A minibinder on the BACON domain: which side chains suit which patch

The surface in question is a patch of β-strands with loops along its edges, on a BACON domain-containing protein from Bacteroidota. It mixes three kinds of chemistry: exposed aromatic rings, greasy spots around methionine and valine, and several acidic side chains. The binder is a 92-residue helical minibinder. Nobody has measured binding here: both the structures and the effects described are computed by a structure prediction model.

Target sequence: MKPARLIPLLIIILLASCNNDPNYVLYTNVVIPIDERIVPETGQVGTPVTIHAEASEDNGCWSNINFRFDQKDDREYELWAAADFESTGVCPAVIVSADTTVSFTPTRTGDHVITVWMSSMYYERDTIIVTEAPDAR
Starting binder sequence: QYEFNEAENKIFEFLQKNPSAYEELLEIADSDGSQKSIGKKIKKYFKKHGLNLDVSSIYTALKRVLKLYKRVKKREKKEKKKKKKKKKKKKK

The predicted pose of the binder on its target:
């Protein structure tokens, strides 16, 4: 049974097509803000650099918080959180949150830029200054 | 999902051009009522300003944009204070 990817996709399409409930809303894979992050100011070639990120939303209609960390160029990276929003018109008053640790090991010196997407339209940036590892002097 | 992202983008652009609308929209978003009834008030507000937003959960879109807008303004204040301190240091 290998076609599981197609079956979930078809189910999502059917749910998106079903609008008999005027209060029902489903938005999948929505970029949500990273509320807090810890990004080092410096790093060294060959040594893993670790980034910590936390994301939350203020109601229980949000679920499946997940984080993405992708290298886009030699010294350029993107970081974002995404989640699903599903509502029948009433959202429980609870905080839904998650955190993650992502890492990369630089292979080049210079300014490594992390673009952190907070929504589809707004980002913030952090710069990690990477130098050569100290000589074995 | 496209129509939701487009509604957020339009609301955010509106706020950038009309900063005084932030407090008005915040009051509407925090008013008593269901999300559906508040959503109707939000759509009416934007229609008065020439912006037709036909998205099923405009309440959620507005709440997210207001949170983001507040964060952006807070960070802009911080950056202005840093630049003023640097200018004072360099003048000496």
């Amino acid at each position: 049974m290998k076609p599981a990817r197609l079956i979930p996709l078809l189910i999502i399409i059917l749910l998106a097509s079903c609008n008999n409930d005027p209060n029902y809303v489903l938005y999948t894979n929505v970029v949500i803000p990273i509320d807090e992050r810890i990004v080092p100011e410096t790093g060294q070639v060959g040594t893993p650099v670790t980034i910590h990120a936390e994301a939350s939303e203020d109601n229980g209609c949000w679920s499946n918080i997940n984080f993405r960390f992708d290298q886009k160029d030699d010294r350029e990276y993107e970081l974002w959180a995404a989640a699903d929003f599903e509502s029948t018109g009433v959202c429980p008053a609870v905080i839904v949150s998650a955190d993650t640790t992502v890492s990369f090991t630089p292979t080049r010196t210079g300014d490594h830029v992390i673009t952190v997407w907070m929504s589809s339209m707004y980002y913030e940036r952090d710069t990690i200054i990477v130098t050569e590892a100290p000589d074995a002097r | 999902q496209y129509e939701f992202n487009e509604a957020e983008n339009k609301i955010f652009e509106f706020l950038q051009k009309n900063p005084s609308a932030y407090e008005e929209l915040l009051e509407i978003a925090d008013s008593d009522g269901s999300q559906k009834s508040i959503g109707k008030k939000i759509k009416k507000y934007f229609k008065k300003h020439g912006l037709n937003l036909d998205v099923s959960s405009i309440y959620t879109a507005l709440k997210r944009v207001l949170k983001l807008y507040k964060r952006v303004k807070k960070r802009e204040k911080k950056e202005k204070k840093k630049k003023k301190k640097k200018k004072k240091k360099k003048k000496k």

In the starting model, two binder helices do most of the work. On helix 1, F4 sits on the target's Y27 and F12 on its M121, while N9 hydrogen-bonds to S120. On helix 4, T60 and R64 sit by W62, L68 and V72 rest on Y122, and the basic residues R64, K67, R71 and R75 pair with the target's acidic E57, D35 and E124. Each variant below is compared with the current lead, which at first is this starting design.

The first variant combines F12→V on helix 1 with R75→P on helix 4. It is predicted to bind much worse, so the current lead stays. F12 was packing on target M121, and R75 was forming a salt bridge with E124 while sitting close to the like-charged R37. The model finds no reliable placement for the variant, so there are no new contacts to compare. Proline is a poor fit inside a helix, which may contribute.

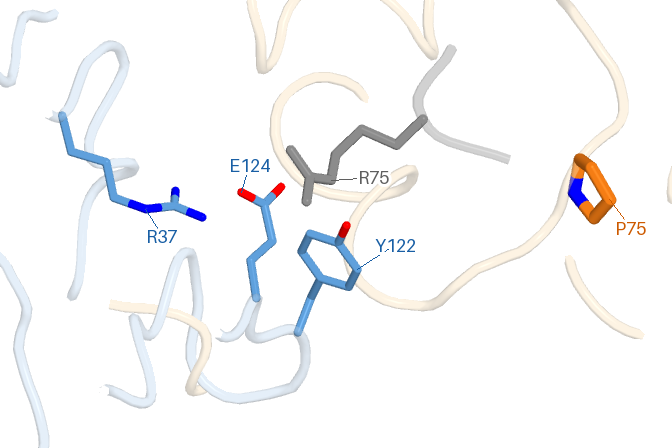
R75→P near target residues R37, Y122 and E124, with the old side chain in gray, the new one in orange and the target in blue; the variant is laid onto the earlier design's pose. In every panel, a dashed line is a polar contact in that particular model; only those that persist from model to model count as bonds in the text.

Next come Q1→D, at the start of the chain, and S56→W, in the loop before helix 4. Together they are computed to be highly unfavorable, and the lead is unchanged. Q1 was resting on target Y27, and S56 made only slight contact with V25 and Y27. Again the predicted complex is too uncertain to read. A likely factor is size, since tryptophan is far bulkier than serine.

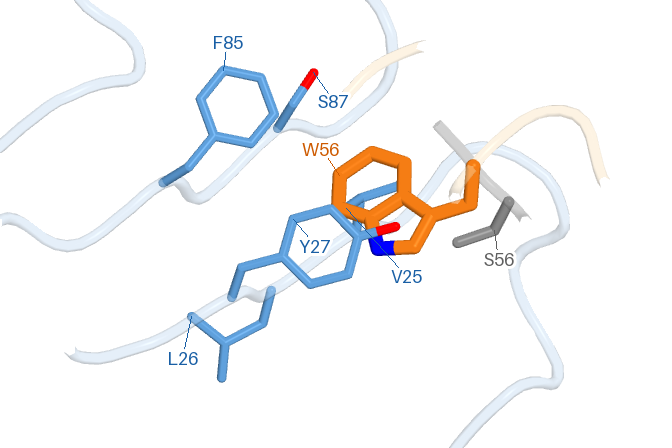
S56→W near target residues V25, Y27 and F85, laid onto the earlier design's pose.

Q1→L plus R75→V is expected to reduce affinity greatly, and neither change is kept. Q1 had its contact with target Y27, and R75 its salt bridge with E124. No dependable pose emerges here either. Valine has no charge to offer E124, which may matter, but the pair doesn't show which change does the damage.

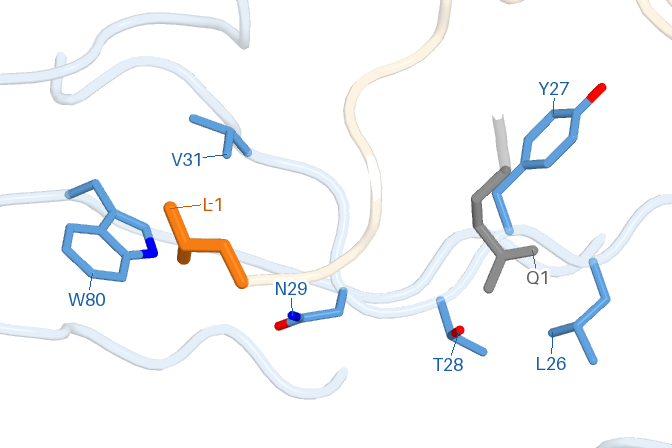
Q1→L near target residues Y27, V31 and W80, laid onto the earlier design's pose.

R71→L and R75→E both fall on helix 4, and the pair is expected to hurt badly. The current lead is still the starting design. Both arginines were in salt bridges with target E124, and R71 also packed on M118. The variant's placement is unreliable, but the charges suggest a reason: one positive partner for E124 is gone and the other has become negative, so attraction probably gives way to repulsion.

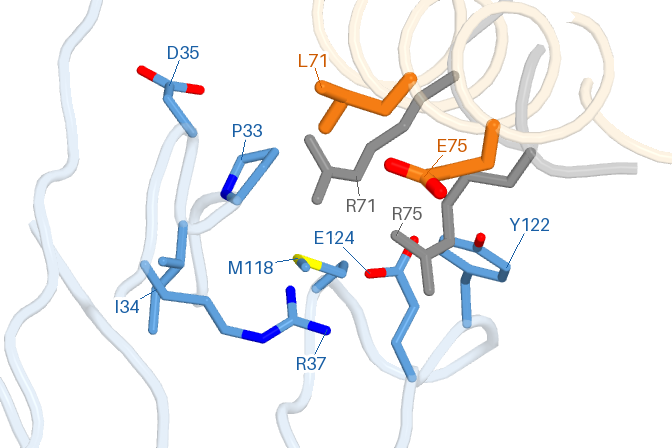
R71→L and R75→E near target residues R37, M118 and E124.

Y2→N, near the start of the chain, is joined with R64→I on helix 4. This variant is predicted to bind better and becomes the current lead. Neither Y2 nor N2 has a steady contact. R64 was hydrogen-bonding to the backbone of target V31, pairing with E57 and packing on W62; I64 keeps only the packing. Elsewhere, K67 picks up a salt bridge with E57 and packs on P33, and L68 reaches M118. Perhaps K67 makes up for some of the lost charge pairing, but the two changes are not separated.

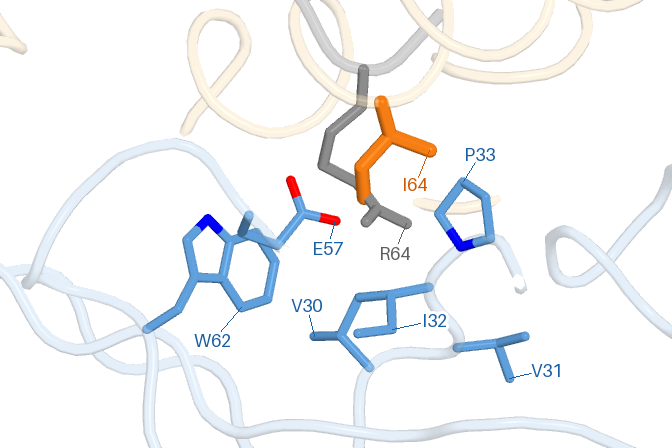
R64→I near target residues V31, E57 and W62.

T60→Y and R71→K, both on helix 4, are computed to be very unfavorable together, so the lead keeps T60 and R71. T60 was packing on target W62 and F85; Y60 packs on F85 and C91 instead. R71 was hydrogen-bonding to the backbone of D35 and forming a salt bridge with E124, whereas K71 only grazes D35. The binder also shifts on the surface. Lysine keeps the positive charge, so charge alone doesn't appear to be enough at 71.

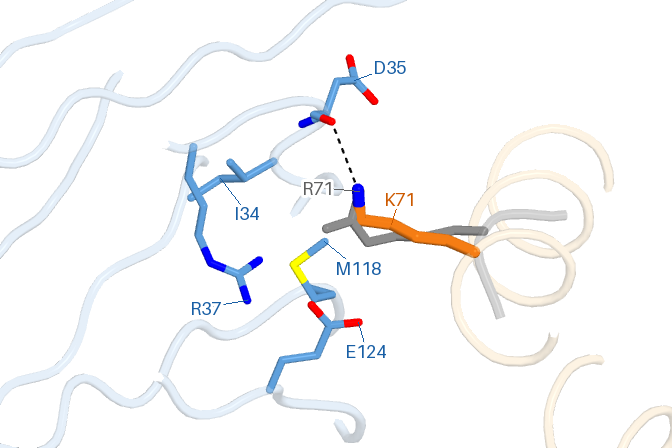
R71→K near target residues D35, R37 and E124.

R75→N goes in with K88→G, far along the C-terminal tail. The variant is expected to enhance affinity, and it is the new current lead. R75 had a salt bridge with target E124 but sat near R37, another positive charge. N75 gives up the salt bridge for a hydrogen bond to E124. Easing the repulsion from R37 is a plausible reason. Position 88 touches nothing steadily before or after, and I64 loses its packing on W62.

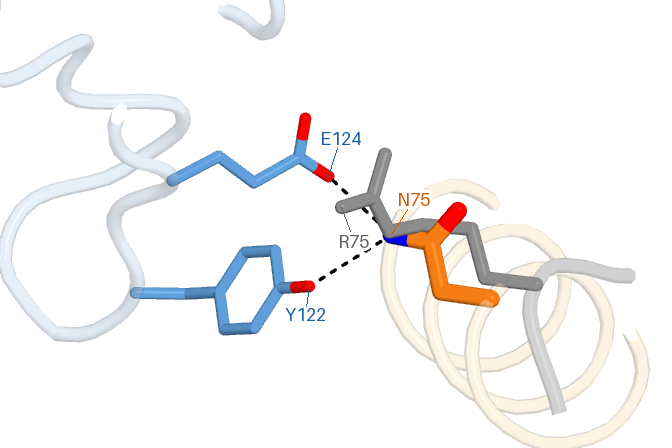
R75→N near target residues Y122 and E124.

F12→I on helix 1 and S56→R in the loop before helix 4 are expected to hurt, and the lead stands. F12 was packing on target M121, while I12 has only a faint contact with S119. S56 was hydrogen-bonding to Y27 through both its backbone and its side chain; R56 instead bonds to the backbone of Y24. Losing the aromatic ring over M121 is one likely cost, though S56→R could be just as responsible.

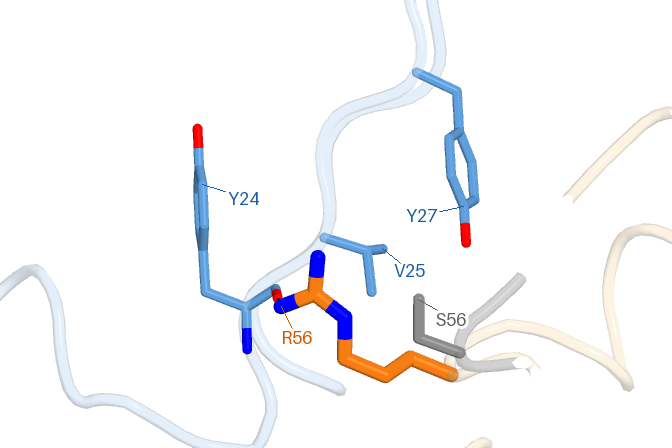
S56→R near target residues Y24, V25 and Y27.

S57→Y and Y59→T sit side by side where the loop meets helix 4. The pair is predicted to bind worse and is not carried forward. S57 was packing on target Y27 and hydrogen-bonding to it through its backbone; Y57 keeps the packing but not the bond. Y59 was packing on F85, and T59 has no steady contact. Threonine has no ring to place against F85, which probably counts against it.

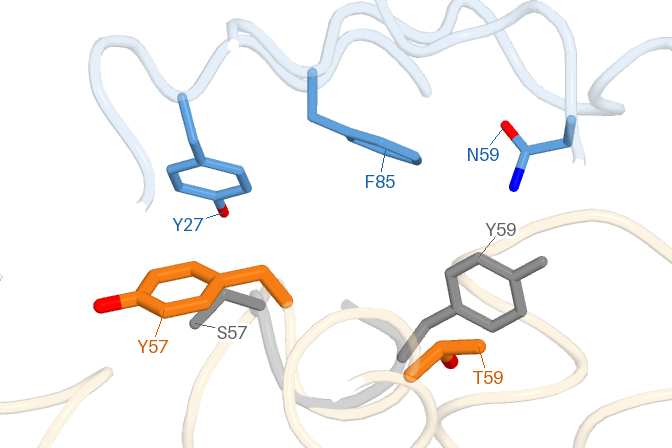
S57→Y and Y59→T near target residues Y27, N59 and F85.

E8→P on helix 1 is paired with K67→Q on helix 4. The variant is expected to reduce affinity severely, so E8 and K67 remain. E8 was hydrogen-bonding to target S120, while P8 packs on Y27 and V30. K67 was forming salt bridges with D35 and E57, and Q67 holds no steady contact. The binder also lands in a different pose. Glutamine is uncharged and cannot replace those salt bridges, although proline within helix 1 may be as much to blame.

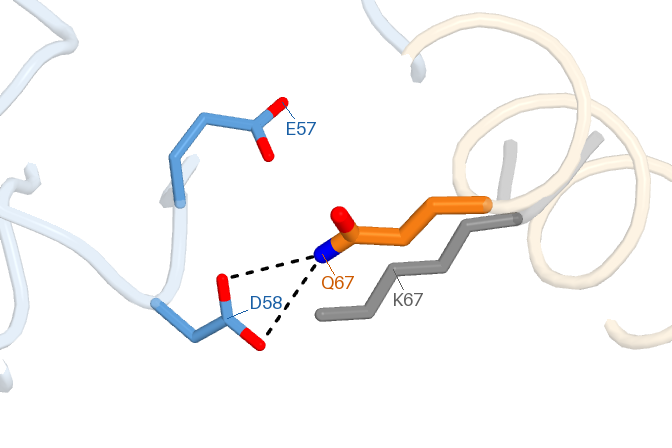
K67→Q near target residues E57 and D58, with the old binder laid onto the new pose.

L68→Q and N75→D are both on helix 4, and together they are computed to be strongly unfavorable. The current lead doesn't change. L68 was packing on target P33, M118 and Y122, a largely greasy pocket, and N75 was hydrogen-bonding to E124. With no trustworthy pose for the variant, the new contacts are unknown. A polar side chain at 68 and a negative one beside E124 both look like poor matches.

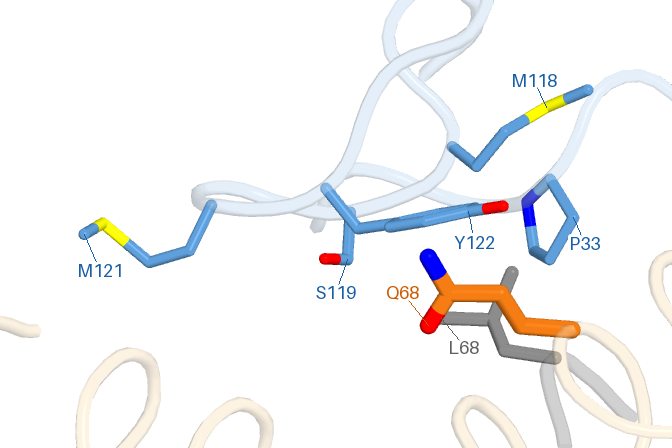
L68→Q near target residues P33, M118 and Y122.

N5→Q on helix 1 comes with I64→R, which restores the arginine of the starting design. The variant is predicted to bind better and takes over as the current lead. N5 was packing on and hydrogen-bonding to target S120; Q5 has no steady contact. I64 was packing on P33, while R64 forms a salt bridge with E57, packs on W62 and hydrogen-bonds to the backbone of V31. The pose shifts, and both N2 and E3 now meet Y27. The regained charge pairing with E57 is a reasonable explanation, but N5→Q can't be ruled in or out.

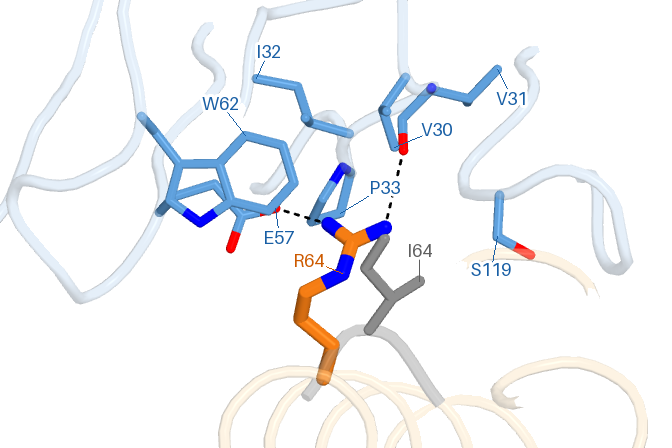
I64→R near target residues V31, E57 and W62.

F12→L and R64→N together are expected to hurt a great deal, so both original residues stay. F12 was packing on target M121; L12 makes only weak contact with M121 and Y122. R64 had its salt bridge with E57 and its hydrogen bond to the backbone of V31, whereas N64 merely brushes E57 and W62. Asparagine is shorter and uncharged, which likely costs the link to E57. K63 gains a salt bridge with D58, evidently without rescuing the prediction.

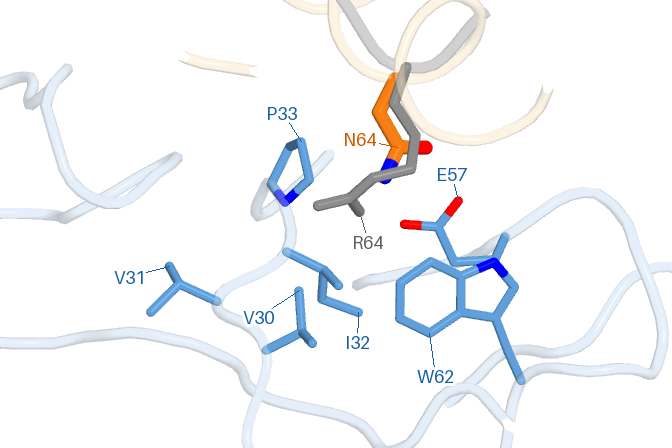
R64→N near target residues V31, E57 and W62.

K36→H on helix 3 and L68→Y on helix 4 make a variant that is predicted to bind much worse. The lead is kept. Position 36 has no steady contact with either residue. L68 was packing on target Y122, and Y68 packs on P33 and S119 instead. Hydrogen bonds made by Q35 and T60 to C91 and N59 are also lost. Tyrosine is larger than leucine and may not fit the same space.

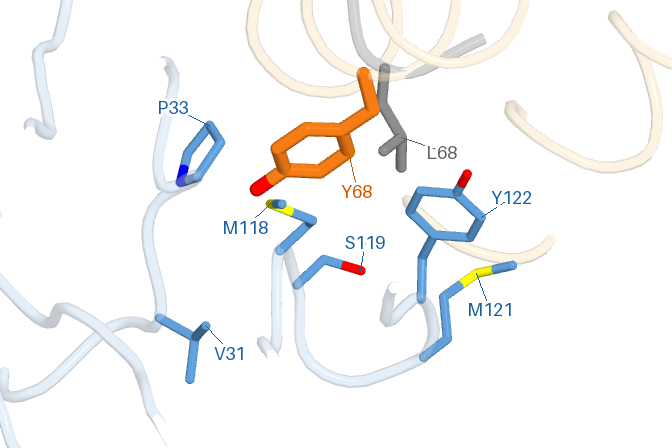
L68→Y near target residues P33, S119 and Y122.

S57→P, in the loop before helix 4, is tested with K89→I in the tail. The pair is predicted to make little difference, and the lead is retained. S57 was packing on target F85; P57 packs on F85 and also on V25 and Y27. Position 89 touches nothing steadily either way. The extra packing brings no predicted gain, and the contacts don't say why.

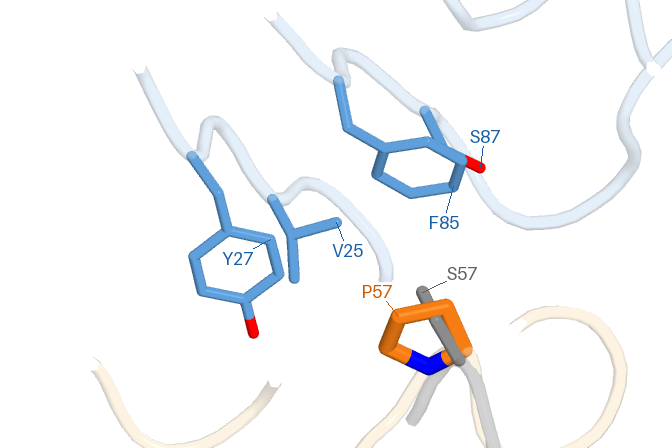
S57→P near target residues V25, Y27 and F85.

S56→P in the same loop, with N75→V on helix 4, is also expected to leave affinity about where it was. The current lead stands. S56 was only lightly in touch with target N23 and V25, and P56 packs on both. N75 was hydrogen-bonding to Y122 and E124, while V75 can't and barely meets them. One possible reading is that a gain at one end offsets a loss at the other.

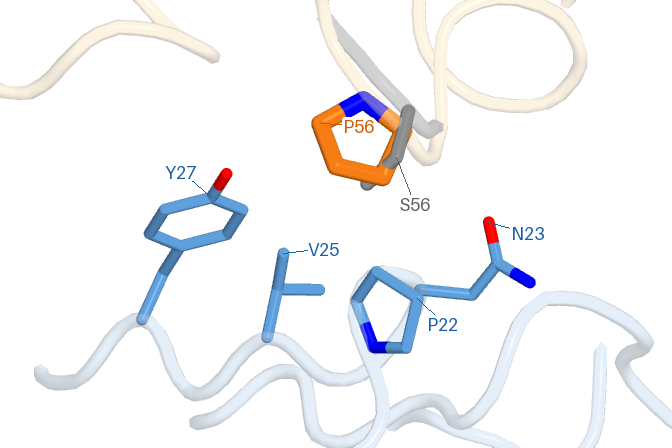
S56→P near target residues N23, V25 and Y27.

V72→A on helix 4 and K87→T in the tail are computed to be neutral together, so neither is adopted. V72 was packing on target Y122, and the smaller A72 still does. Position 87 has no steady contact. Around them, F12 moves its packing from M121 to Y122, and L68 loses its contact with Y122. Keeping a small nonpolar side chain against Y122 may be why so little changes.

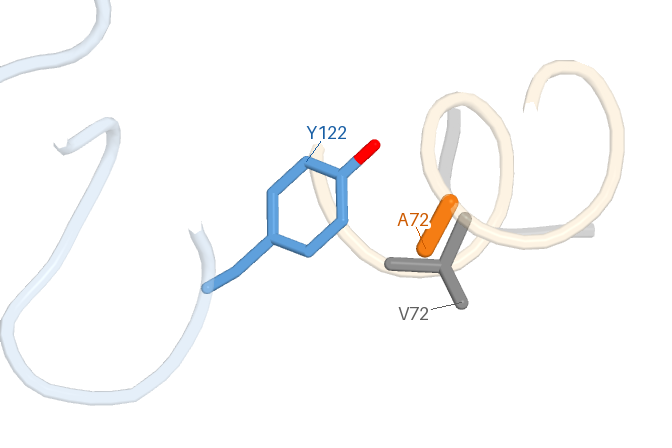
V72→A near target residue Y122.

F4→A on helix 1 and N75→D on helix 4 are expected to reduce affinity drastically, and the lead is untouched. F4 was packing on target Y27 and W62, and N75 was hydrogen-bonding to Y122 and E124. The model can't place this variant with confidence. Alanine lacks the ring that met two aromatic residues, and aspartate puts a negative charge near E124; either could be the larger problem.

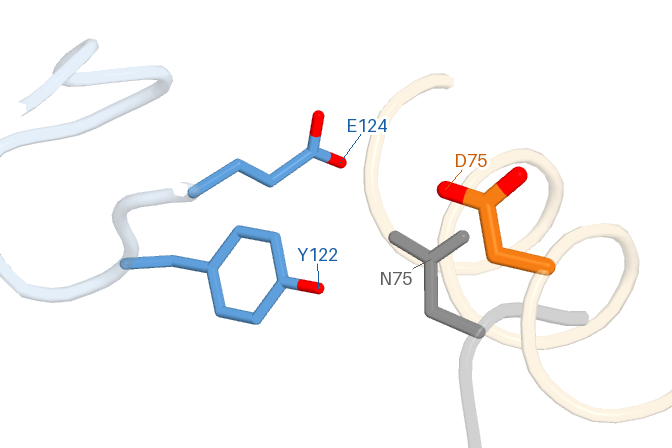
N75→D near target residues Y122 and E124.

K36→R on helix 3 is combined with L68→E on helix 4, and the result is computed to be highly unfavorable. The current lead remains. R36 gains a hydrogen bond to target N23, where K36 had no steady contact. E68 still packs on Y122, as L68 did, but F4 loses W62 and the hydrogen bonds from Q35 and T60 disappear. A charged side chain is probably unwelcome in this mostly nonpolar spot.

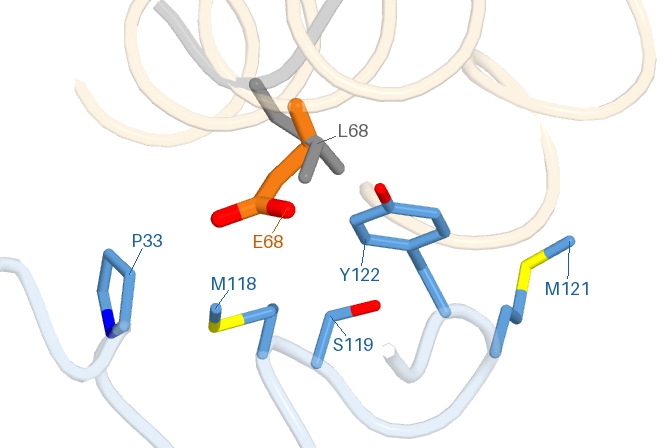
L68→E near target residues P33, M118 and Y122.

The best design overall is therefore the variant with N5→Q and I64→R. Relative to the start it carries four changes, Y2→N, N5→Q, R75→N and K88→G, with arginine back at 64. It is predicted to bind far better than the starting design.

Final binder sequence: QNEFQEAENKIFEFLQKNPSAYEELLEIADSDGSQKSIGKKIKKYFKKHGLNLDVSSIYTALKRVLKLYKRVKKNEKKEKKKKKKKKGKKKK

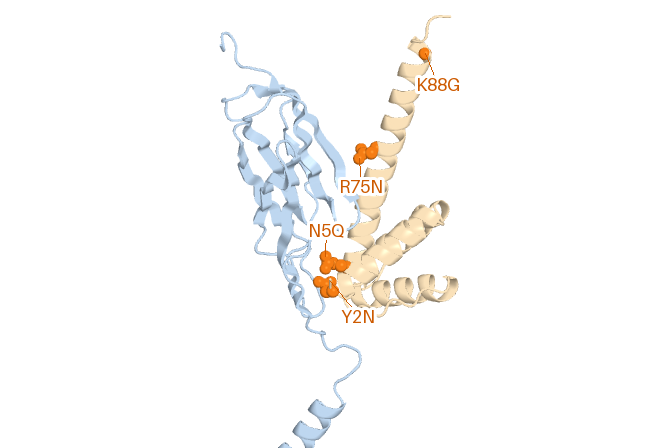
The whole final complex, with the target in pale blue, the binder in pale orange and the side chains that differ from the start shown as orange spheres.

What does this target want from a binder? The predictions favor aromatic side chains on helix 1: F4 against the target's Y27 and W62, and F12 against M121. Valine, isoleucine and leucine at 12 all appear in variants predicted to be worse, though always beside a second change.

On helix 4, they favor leucine at 68, facing Y122. Glutamine, tyrosine and glutamate there all come with much worse predictions, so polar, charged or bulkier replacements look risky. At 72, a small nonpolar residue seems sufficient.

The acidic residues favor positive partners, with K67 facing D35 and R71 facing E124. Even lysine at 71 goes with a much worse prediction, though T60→Y was changed alongside it. Position 64 is less simple: isoleucine appears in one improved variant and arginine in the next, while asparagine appears in a much worse one. Arginine, reaching E57, W62 and V31, is what the final design uses.

At 75, the predictions favor a neutral polar residue. Asparagine can hydrogen-bond to E124 without adding positive charge near R37, and valine looks tolerable when paired with S56→P. Avoid aspartate or glutamate there, since each appears only in much worse variants.

In the loop before helix 4, proline at 56 or 57 looks tolerated, while tryptophan or arginine at 56 and tyrosine at 57 appear in variants that lose ground. The tail positions tested make no steady contact, so they are poor places to look for affinity. Because every variant carries two changes, these are leanings to test one change at a time.